Biochemist: The target is a coiled coil domain-containing protein from Acidobacteriota, possibly just one domain of it, and the site is mostly helical. The binder is an antibody Fv.

The target sequence is: MFEKRKAYESNLEAQLAMWKADIDVLRAKAGRAEVSAKVQYDKTIDSLERTHAEAGQRLHSLQEAGDETWESLKTGTEKAWTELRDLFHHSRGKH

The starting heavy chain (HC) and light chain (LC) are: VH: EVQLLESGGGLVQPGGSLRLSCAASGFTFSKRAMNWVRQAPGKGLEWVSSIMFNNGNTYYADSLKGRFTISRDNSKNTLYLQMNSLRAEDTAVYYCARDQFRALDIWGQGTLVTVSS VL: QSVLTQPPSASGTPGQRVTISCTGTSSNLGDDNDVSWYQQLPGTAPKLLIYGNDDRPSGVPNRFSGSKSGTSASLAISGLRSEDFADYYCGTRQLFGMHWVFGGGTRLEIK

Predicted starting complex, target first:
């Protein structure tokens, strides 16, 4: 149980780090974009950063939870990951 | 342009060791997870190992744990695979691949490892 | 042996449409598994064609498309050309895991 929780949480932490790195690259590219395109890029990146931060808060709560609470928090945590994934779906051609 | 270039493959006897390298260029290597994937002659793709950039965590296919070690040197933009106790079934082309989370988006050309007497 | 099931071969003629299937279980090709597709031309490394079930990276023609339903995914190639002769692999990673799983590959012949 504890080792499965720890492994699962470690995987989520790694995924957040990969998402954060992608967001940072997008922000740097937006800083170099033409002024006319910059507004739309910034809106998309702000949404990604907000959803990423919410996912991080859910992961933190999951990591702090006792075993009984952990399963009930897992579903909300996975929903946050799904939302973040879906937001990155809308950034076609950025990979 | 993003490029990955594997090296270090060759002929080795069973029980031997070999170290593969993958030189990366054209992207911020220190901010990307990296993978090794292998392909035995005439066979399909098989995931071998991954290494994270944020905490250095490593992951291995269950059948390979204990014999292979993935590592990275961010100052040299290089990924490594240390292979010990090699067996005939380890004969394959070894690819390094960049992990874009939802896909392995960039692959090197591969380096051939042949384990034979 | 492959964890994801693909037909070992497929064929079509220039200009036609072909689909290649990839079948898994709820644990490796379910709601939490995005599918990616890779093309491997003879003697070359794999190249990403599709990620996220149905998205194309820059530079991949729109005649390549992907879909996913239940525990199955499909790669569709329309307007077949002789240069599409290759092996095609599906791959998944669980949304909440770090390991990759691949299909056994499909050899596409253009007749």
């Amino acid at each position: 149980m504890f080792e499965k929780r720890k492994a699962y949480e470690s995987n989520l932490e790694a995924q957040l780090a990969m998402w954060k790195a992608d967001i940072d690259v997008l922000r740097a590219k937006a800083g170099r974009a033409e002024v006319s395109a910059k507004v739309q890029y910034d809106k998309t990146i702000d949404s990604l950063e907000r959803t990423h931060a919410e996912a991080g808060q859910r992961l933190h709560s999951l990591q702090e939870a006792g075993d009984e609470t952990w399963e009930s928090l897992k579903t909300g945590t996975e929903k946050a990951w799904t939302e973040l994934r879906d937001l990155f779906h809308h950034s076609r051609g950025k990979h | 342009e993003v490029q990955l270039l594997e090296s270090g493959g060759g002929l080795v006897q069973p029980g031997g060791s070999l170290r593969l390298s993958c030189a990366a260029s054209g992207f911020t290597f220190s901010k990307r997870a990296m993978n090794w994937v292998r392909q035995a002659p005439g066979k399909g793709l098989e995931w071998v190992s991954s290494i994270m950039f944020n905490n250095g965590n490593t992951y291995y296919a269950d059948s390979l744990k204990g014999r292979f070690t993935i590592s990275r040197d961010n100052s040299k933009n290089t990924l490594y695979l240390q292979m010990n106790s090699l067996r005939a079934e380890d004969t394959a082309v070894y690819y390094c691949a960049r992990d874009q989370f939802r896909a392995l988006d960039i692959w090197g050309q591969g380096t051939l490892v042949t384990v034979s007497s | 042996q492959s964890v994801l099931t693909q037909p070992p071969s497929a064929s079509g003629t220039p200009g036609q449409r072909v689909t290649i299937s990839c079948t898994g279980t709820s644990s490796n090709l379910g709601d939490d598994n995005d599918v990616s597709w890779y093309q491997q031309l003879p003697g070359t490394a794999p190249k990403l064609l599709i990620y996220g079930n149905d998205d194309r990276p820059s530079g991949v023609p729109n005649r390549f498309s992907g879909s996913k339903s239940g525990t199955s995914a499909s790669l569709a190639i329309s307007g077949l050309r002789s240069e599409d002769f290759a092996d095609y692999y599906c791959g998944t990673r669980q949304l909440f895991g770090m390991h990759w799983v691949f299909g056994g590959g499909t050899r596409l012949e253009i007749k």

How do they meet?

Structural biologist: The structures and binding outcomes are all computed estimates, and none has been measured. Numbering is sequential along each chain. The HC loops lie along the target helix from S10 to D22, clustering around M18. CDR-L3 spans target L12 and Q15 and a second helical stretch bearing E78 and W81.

Biochemist: The first variant makes three LC edits: D to E at position 31, P to A at position 57 and H to D at position 99. What happens?

Structural biologist: Predicted affinity falls. LC D31 in CDR-L1 only grazes target R85, and the other two residues have no stable contact. The variant cannot be placed reliably, and no single edit can be blamed.

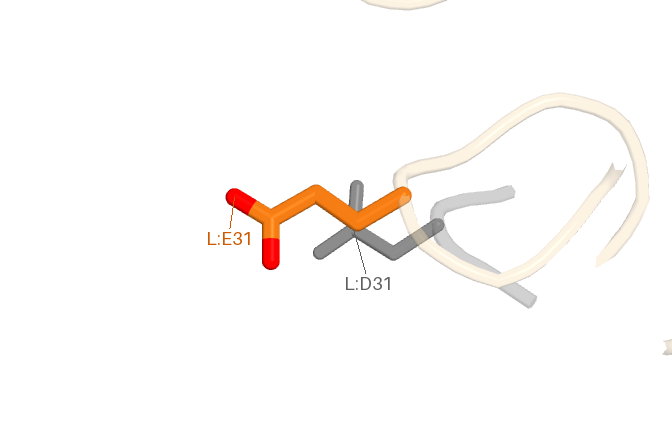
LC D to E at position 31, with the old side chain gray and the new one orange; target residues, when close enough to appear in a close-up, are blue. Only one of the repeated predictions is pictured each time, with dashes for its possible hydrogen bonds; the text goes by what most predictions agree on, which may be fewer bonds.

Biochemist: What about LC Y to L at position 51, L to N at position 95 and F to Y at position 96?

Structural biologist: Predicted affinity falls sharply, with no dependable pose. In the baseline, our best design so far, LC L95 and F96 both rest against target W81, while framework Y51 just brushes target R92. Making that CDR-L3 pair more polar may spoil a hydrophobic patch, though the three edits are not separated.

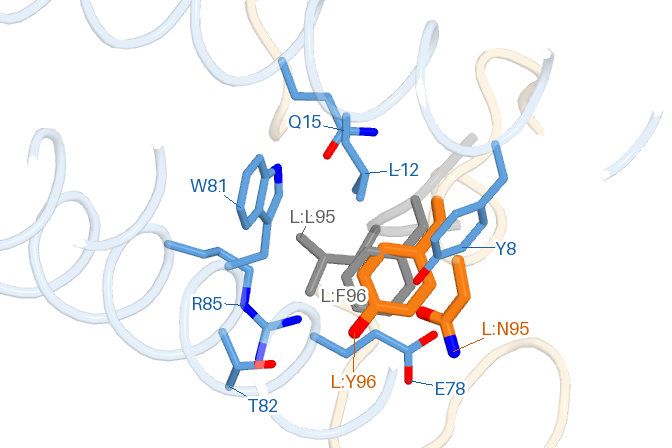
LC L to N at position 95 and F to Y at position 96, near target L12, Q15, E78 and W81.

Biochemist: And LC Q to D at position 94?

Structural biologist: There is a large fall in predicted affinity. This CDR-L3 glutamine hardly reaches target Q15, and the variant's placement is uncertain, so the contacts do not explain it.

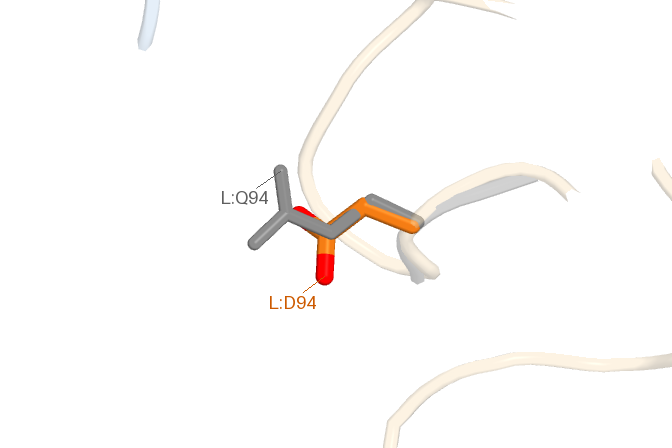
LC Q to D at position 94.

Biochemist: How does HC N to W at position 54 fare?

Structural biologist: Predicted affinity falls steeply. HC N54 in CDR-H2 sits against target A17. Tryptophan may be too bulky so near the helix, but there is no trustworthy pose to confirm that.

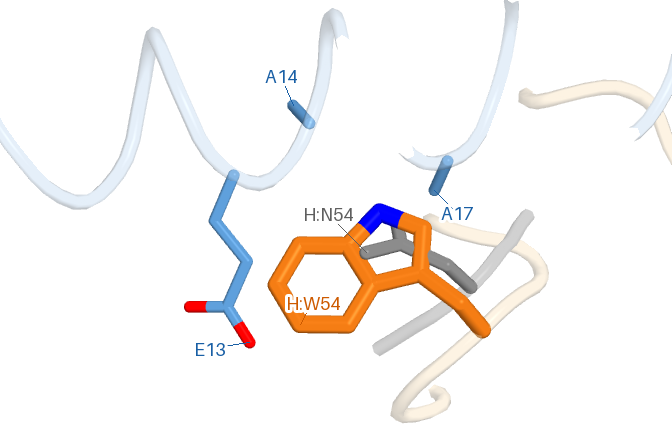
HC N to W at position 54, with target E13, A14 and A17.

Biochemist: Next door, what does HC F to Y at position 53 do?

Structural biologist: Predicted affinity falls a long way, and the pose becomes uncertain. HC F53 lies against target A17 and M18. Tyrosine's added hydroxyl could be costly to bury on that nonpolar surface.

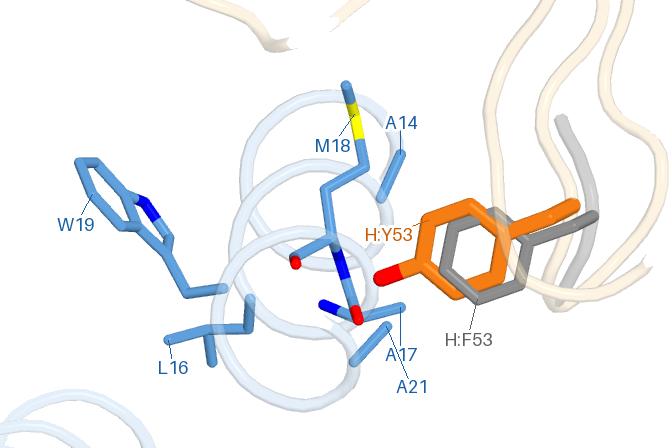
HC F to Y at position 53, overlaid on the baseline pose, with target A14, A17, M18 and A21.

Biochemist: And HC R to M at position 32?

Structural biologist: The fall in predicted affinity is large. HC R32 in CDR-H1 forms a salt bridge with target D22. Neutral methionine cannot supply that pairing, which may be why no reliable pose emerges.

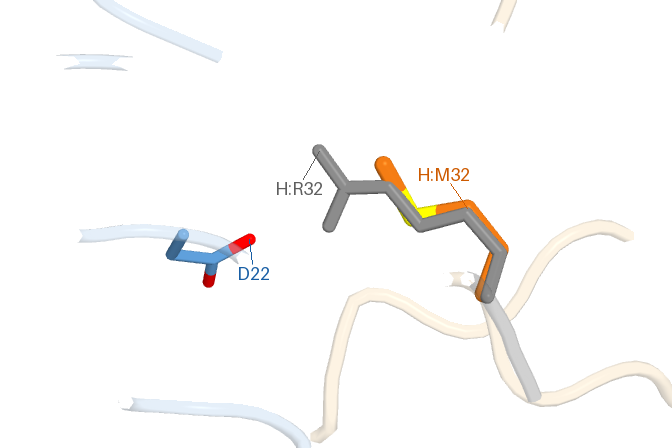
HC R to M at position 32, overlaid on the baseline pose, with target D22.

Biochemist: What comes of LC D to E at position 31, P to A at position 57 and G to S at position 97?

Structural biologist: Predicted affinity rises greatly, and all three edits enter the baseline. Their own contacts are marginal: LC E31 grazes target T82 as well as R85, LC A57 has no stable contact, and LC S97 brushes target N11 where glycine brushed Q15. Elsewhere, HC N55 gains a hydrogen bond to target S10 and LC D32 gains them to target T82 and R85, while LC L95 leaves target W81. The benefit may come indirectly, from how the loops settle.

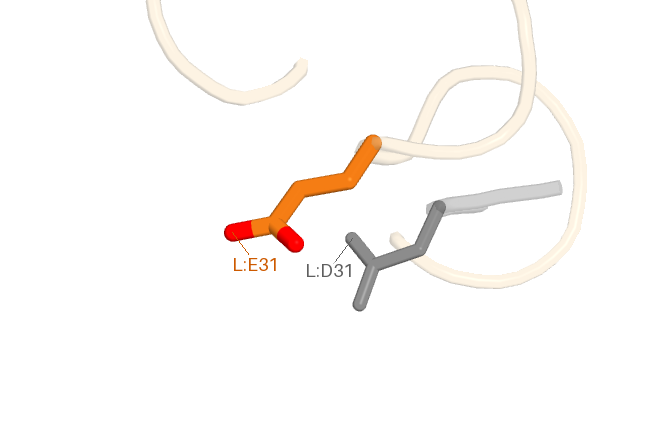
LC D to E at position 31.

Biochemist: On this baseline, what about LC Q to D at position 94?

Structural biologist: Predicted affinity falls sharply. Neither residue holds a target contact. LC D34 gains a salt bridge with target R85, but LC F96 loses its packing against target L12 and W81. New polar contacts apparently cannot replace that hydrophobic fit.

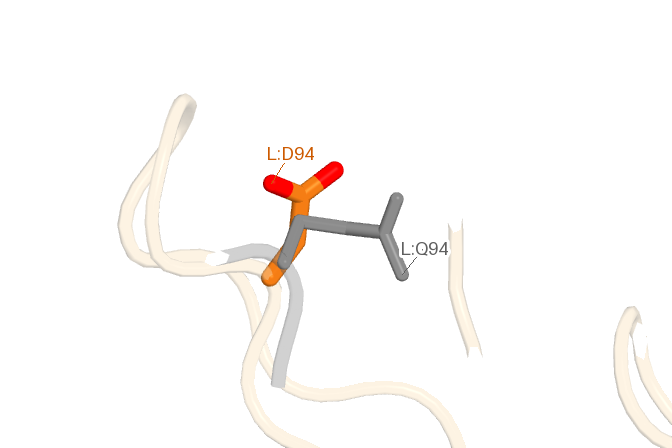
LC Q to D at position 94.

Biochemist: And LC L to I at position 95?

Structural biologist: Predicted affinity falls. The backbone hydrogen bond to target Q15 survives, but packing shifts from target T82 to R85. Isoleucine branches closer to the backbone, so shape seems to matter as well as hydrophobicity.

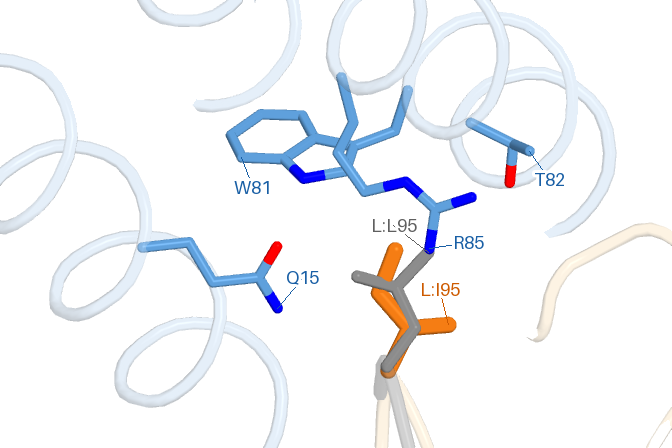
LC L to I at position 95, with target Q15, W81, T82 and R85.

Biochemist: What does LC H to D at position 99 do alone?

Structural biologist: Predicted affinity rises, and the edit is kept. Neither residue has a stable target contact, so the effect looks indirect. HC A33 and M52 gain packing against target M18, while HC F101 leaves target Q15 and M18 and gains a backbone hydrogen bond to D22. This design differs from the first variant only by LC S97, which points to that serine as valuable in this combination.

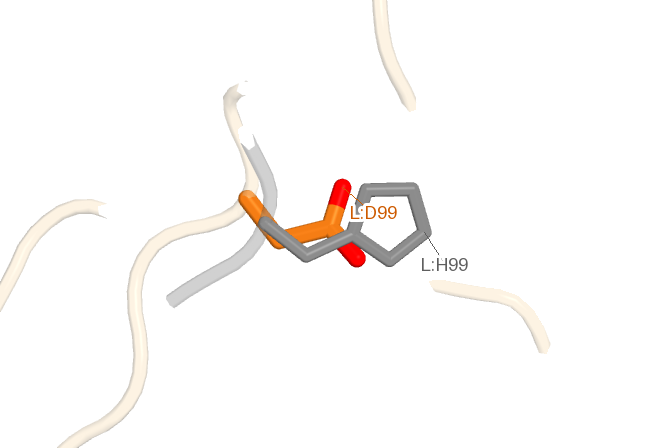
LC H to D at position 99.

Biochemist: With that in place, how does LC Q to D at position 94 fare?

Structural biologist: Again predicted affinity falls steeply, with no reliable pose. The glutamine only skims target Q15. Losses on three backgrounds suggest that a shorter, charged side chain disturbs CDR-L3 itself.

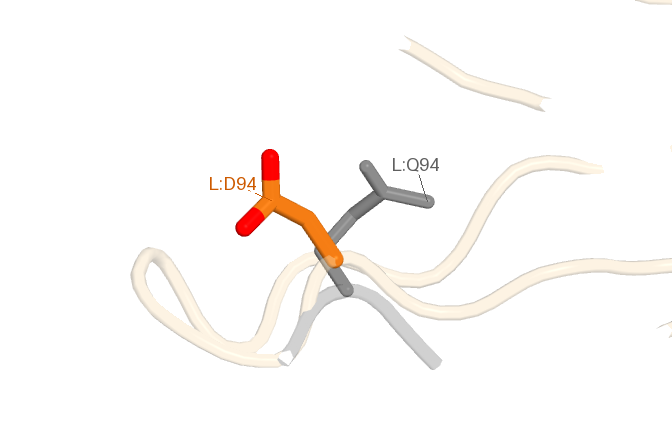
LC Q to D at position 94.

Biochemist: What about HC N to I at position 57?

Structural biologist: It brings a large fall in predicted affinity. HC N57 in CDR-H2 hydrogen-bonds to target S10, whereas isoleucine merely rests against it. HC N55 also loses its bond to that serine, and HC F101 loses its hold on target D22. This end of the site appears to need polar partners.

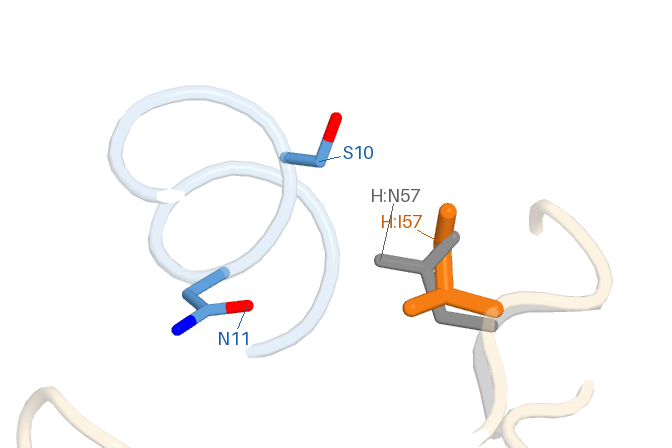
HC N to I at position 57, with target S10 and N11.

Biochemist: And LC D to T at position 32?

Structural biologist: Predicted affinity is essentially unchanged, so the baseline stays. This CDR-L1 position trades a hydrogen bond to target T82 for a backbone one to R85, and HC F101 replaces HC A33 and M52 against target M18. The exchanges may roughly cancel.

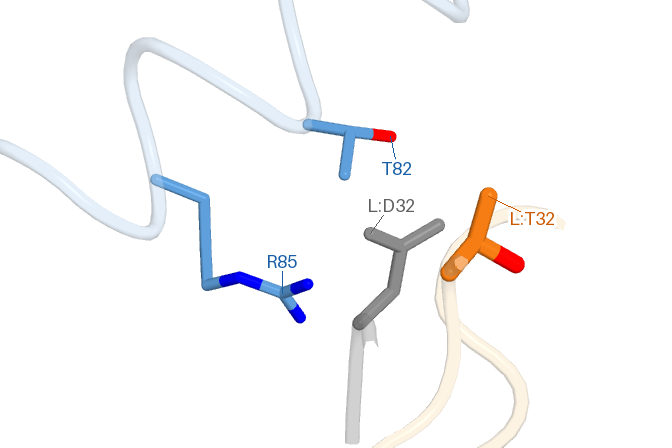
LC D to T at position 32, with target T82 and R85.

Biochemist: What happens with HC R to N at position 102?

Structural biologist: Predicted affinity rises, and the edit joins the baseline. HC R102 in CDR-H3 lies against target W19 and R85, putting two positive charges close together. Asparagine hydrogen-bonds to target Q15 instead, and plausibly relieves the repulsion. HC D99 and Q100 gain packing against target M18 and V25 respectively, although LC L95 loses its backbone bond to target Q15.

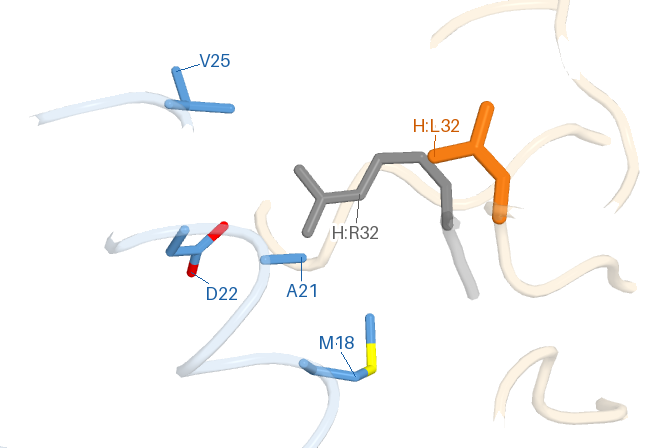
HC R to L at position 32, with target M18, A21, D22 and V25.

Biochemist: And HC R to L at position 32, made on the baseline just before that asparagine joins it?

Structural biologist: Predicted affinity falls heavily, leaving no dependable pose. In that baseline, HC R32 lies against target A21 and forms a salt bridge with D22. Both leucine and methionine fare poorly here, suggesting that nonpolar bulk cannot substitute for the charge.

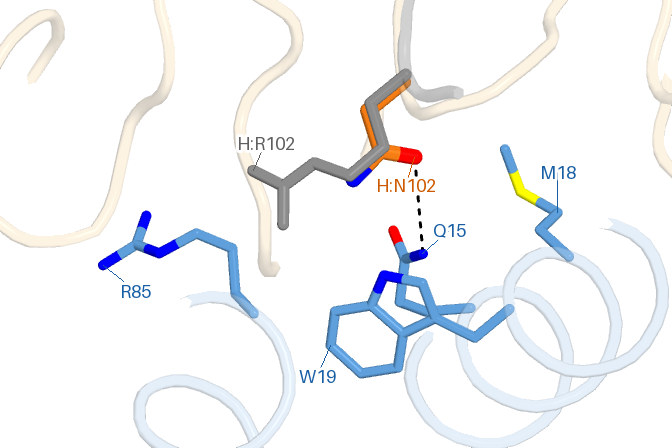
HC R to N at position 102, with target Q15, M18, W19 and R85.

Biochemist: With HC N102 in place, what about HC Q to V at position 100?

Structural biologist: Predicted affinity holds about level, and the baseline keeps glutamine. HC Q100 in CDR-H3 rests against target V25, while valine only grazes D22, so that packing seems to contribute little.

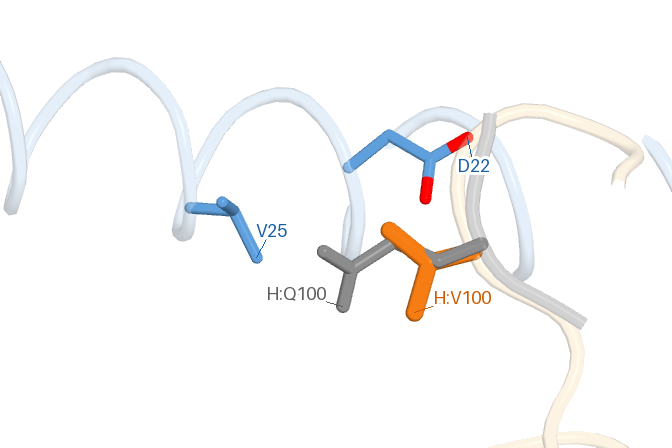
HC Q to V at position 100, with target D22 and V25.

Biochemist: Which design is best overall?

Structural biologist: The one carrying LC E31, A57, S97 and D99 with HC N102. Its predicted affinity is far above the start, and its interface is modelled with confidence.

Its sequences are: VH: EVQLLESGGGLVQPGGSLRLSCAASGFTFSKRAMNWVRQAPGKGLEWVSSIMFNNGNTYYADSLKGRFTISRDNSKNTLYLQMNSLRAEDTAVYYCARDQFNALDIWGQGTLVTVSS VL: QSVLTQPPSASGTPGQRVTISCTGTSSNLGEDNDVSWYQQLPGTAPKLLIYGNDDRASGVPNRFSGSKSGTSASLAISGLRSEDFADYYCGTRQLFSMDWVFGGGTRLEIK

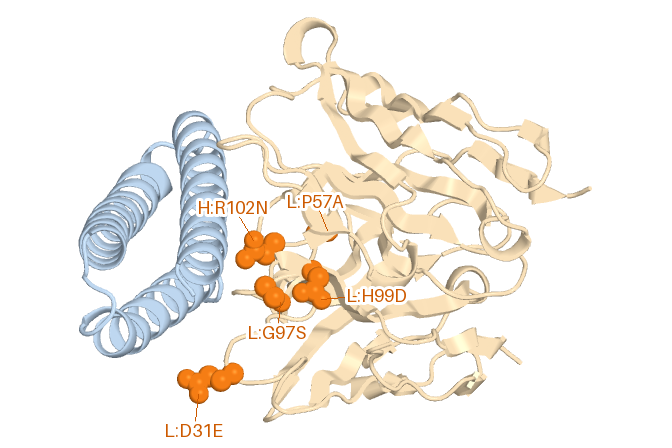
The whole final complex, with the target pale blue, the binder pale orange and side chains that differ from the start as orange spheres.

Biochemist: So what does this target want from a binder?

Structural biologist: The predictions favor a positive charge at HC 32 facing target D22, nonpolar HC M52 and F53 against target M18, and hydrogen-bonding HC N55 and N57 at target S10. At HC 102, they prefer neutral, polar asparagine to an arginine near target R85. On the LC, they favor hydrophobic L95 and F96 against target W81, with Q94, S97 and D99 apparently helping indirectly. Acidic LC D34, D54 and D55 pair with the target's basic R85, R92 and K94 region, though no edit tests them.

The predictions argue against tryptophan's bulk at HC 54, a hydroxyl at HC 53, nonpolar replacements at HC 32 or 57, isoleucine at LC 95 and aspartate at LC 94.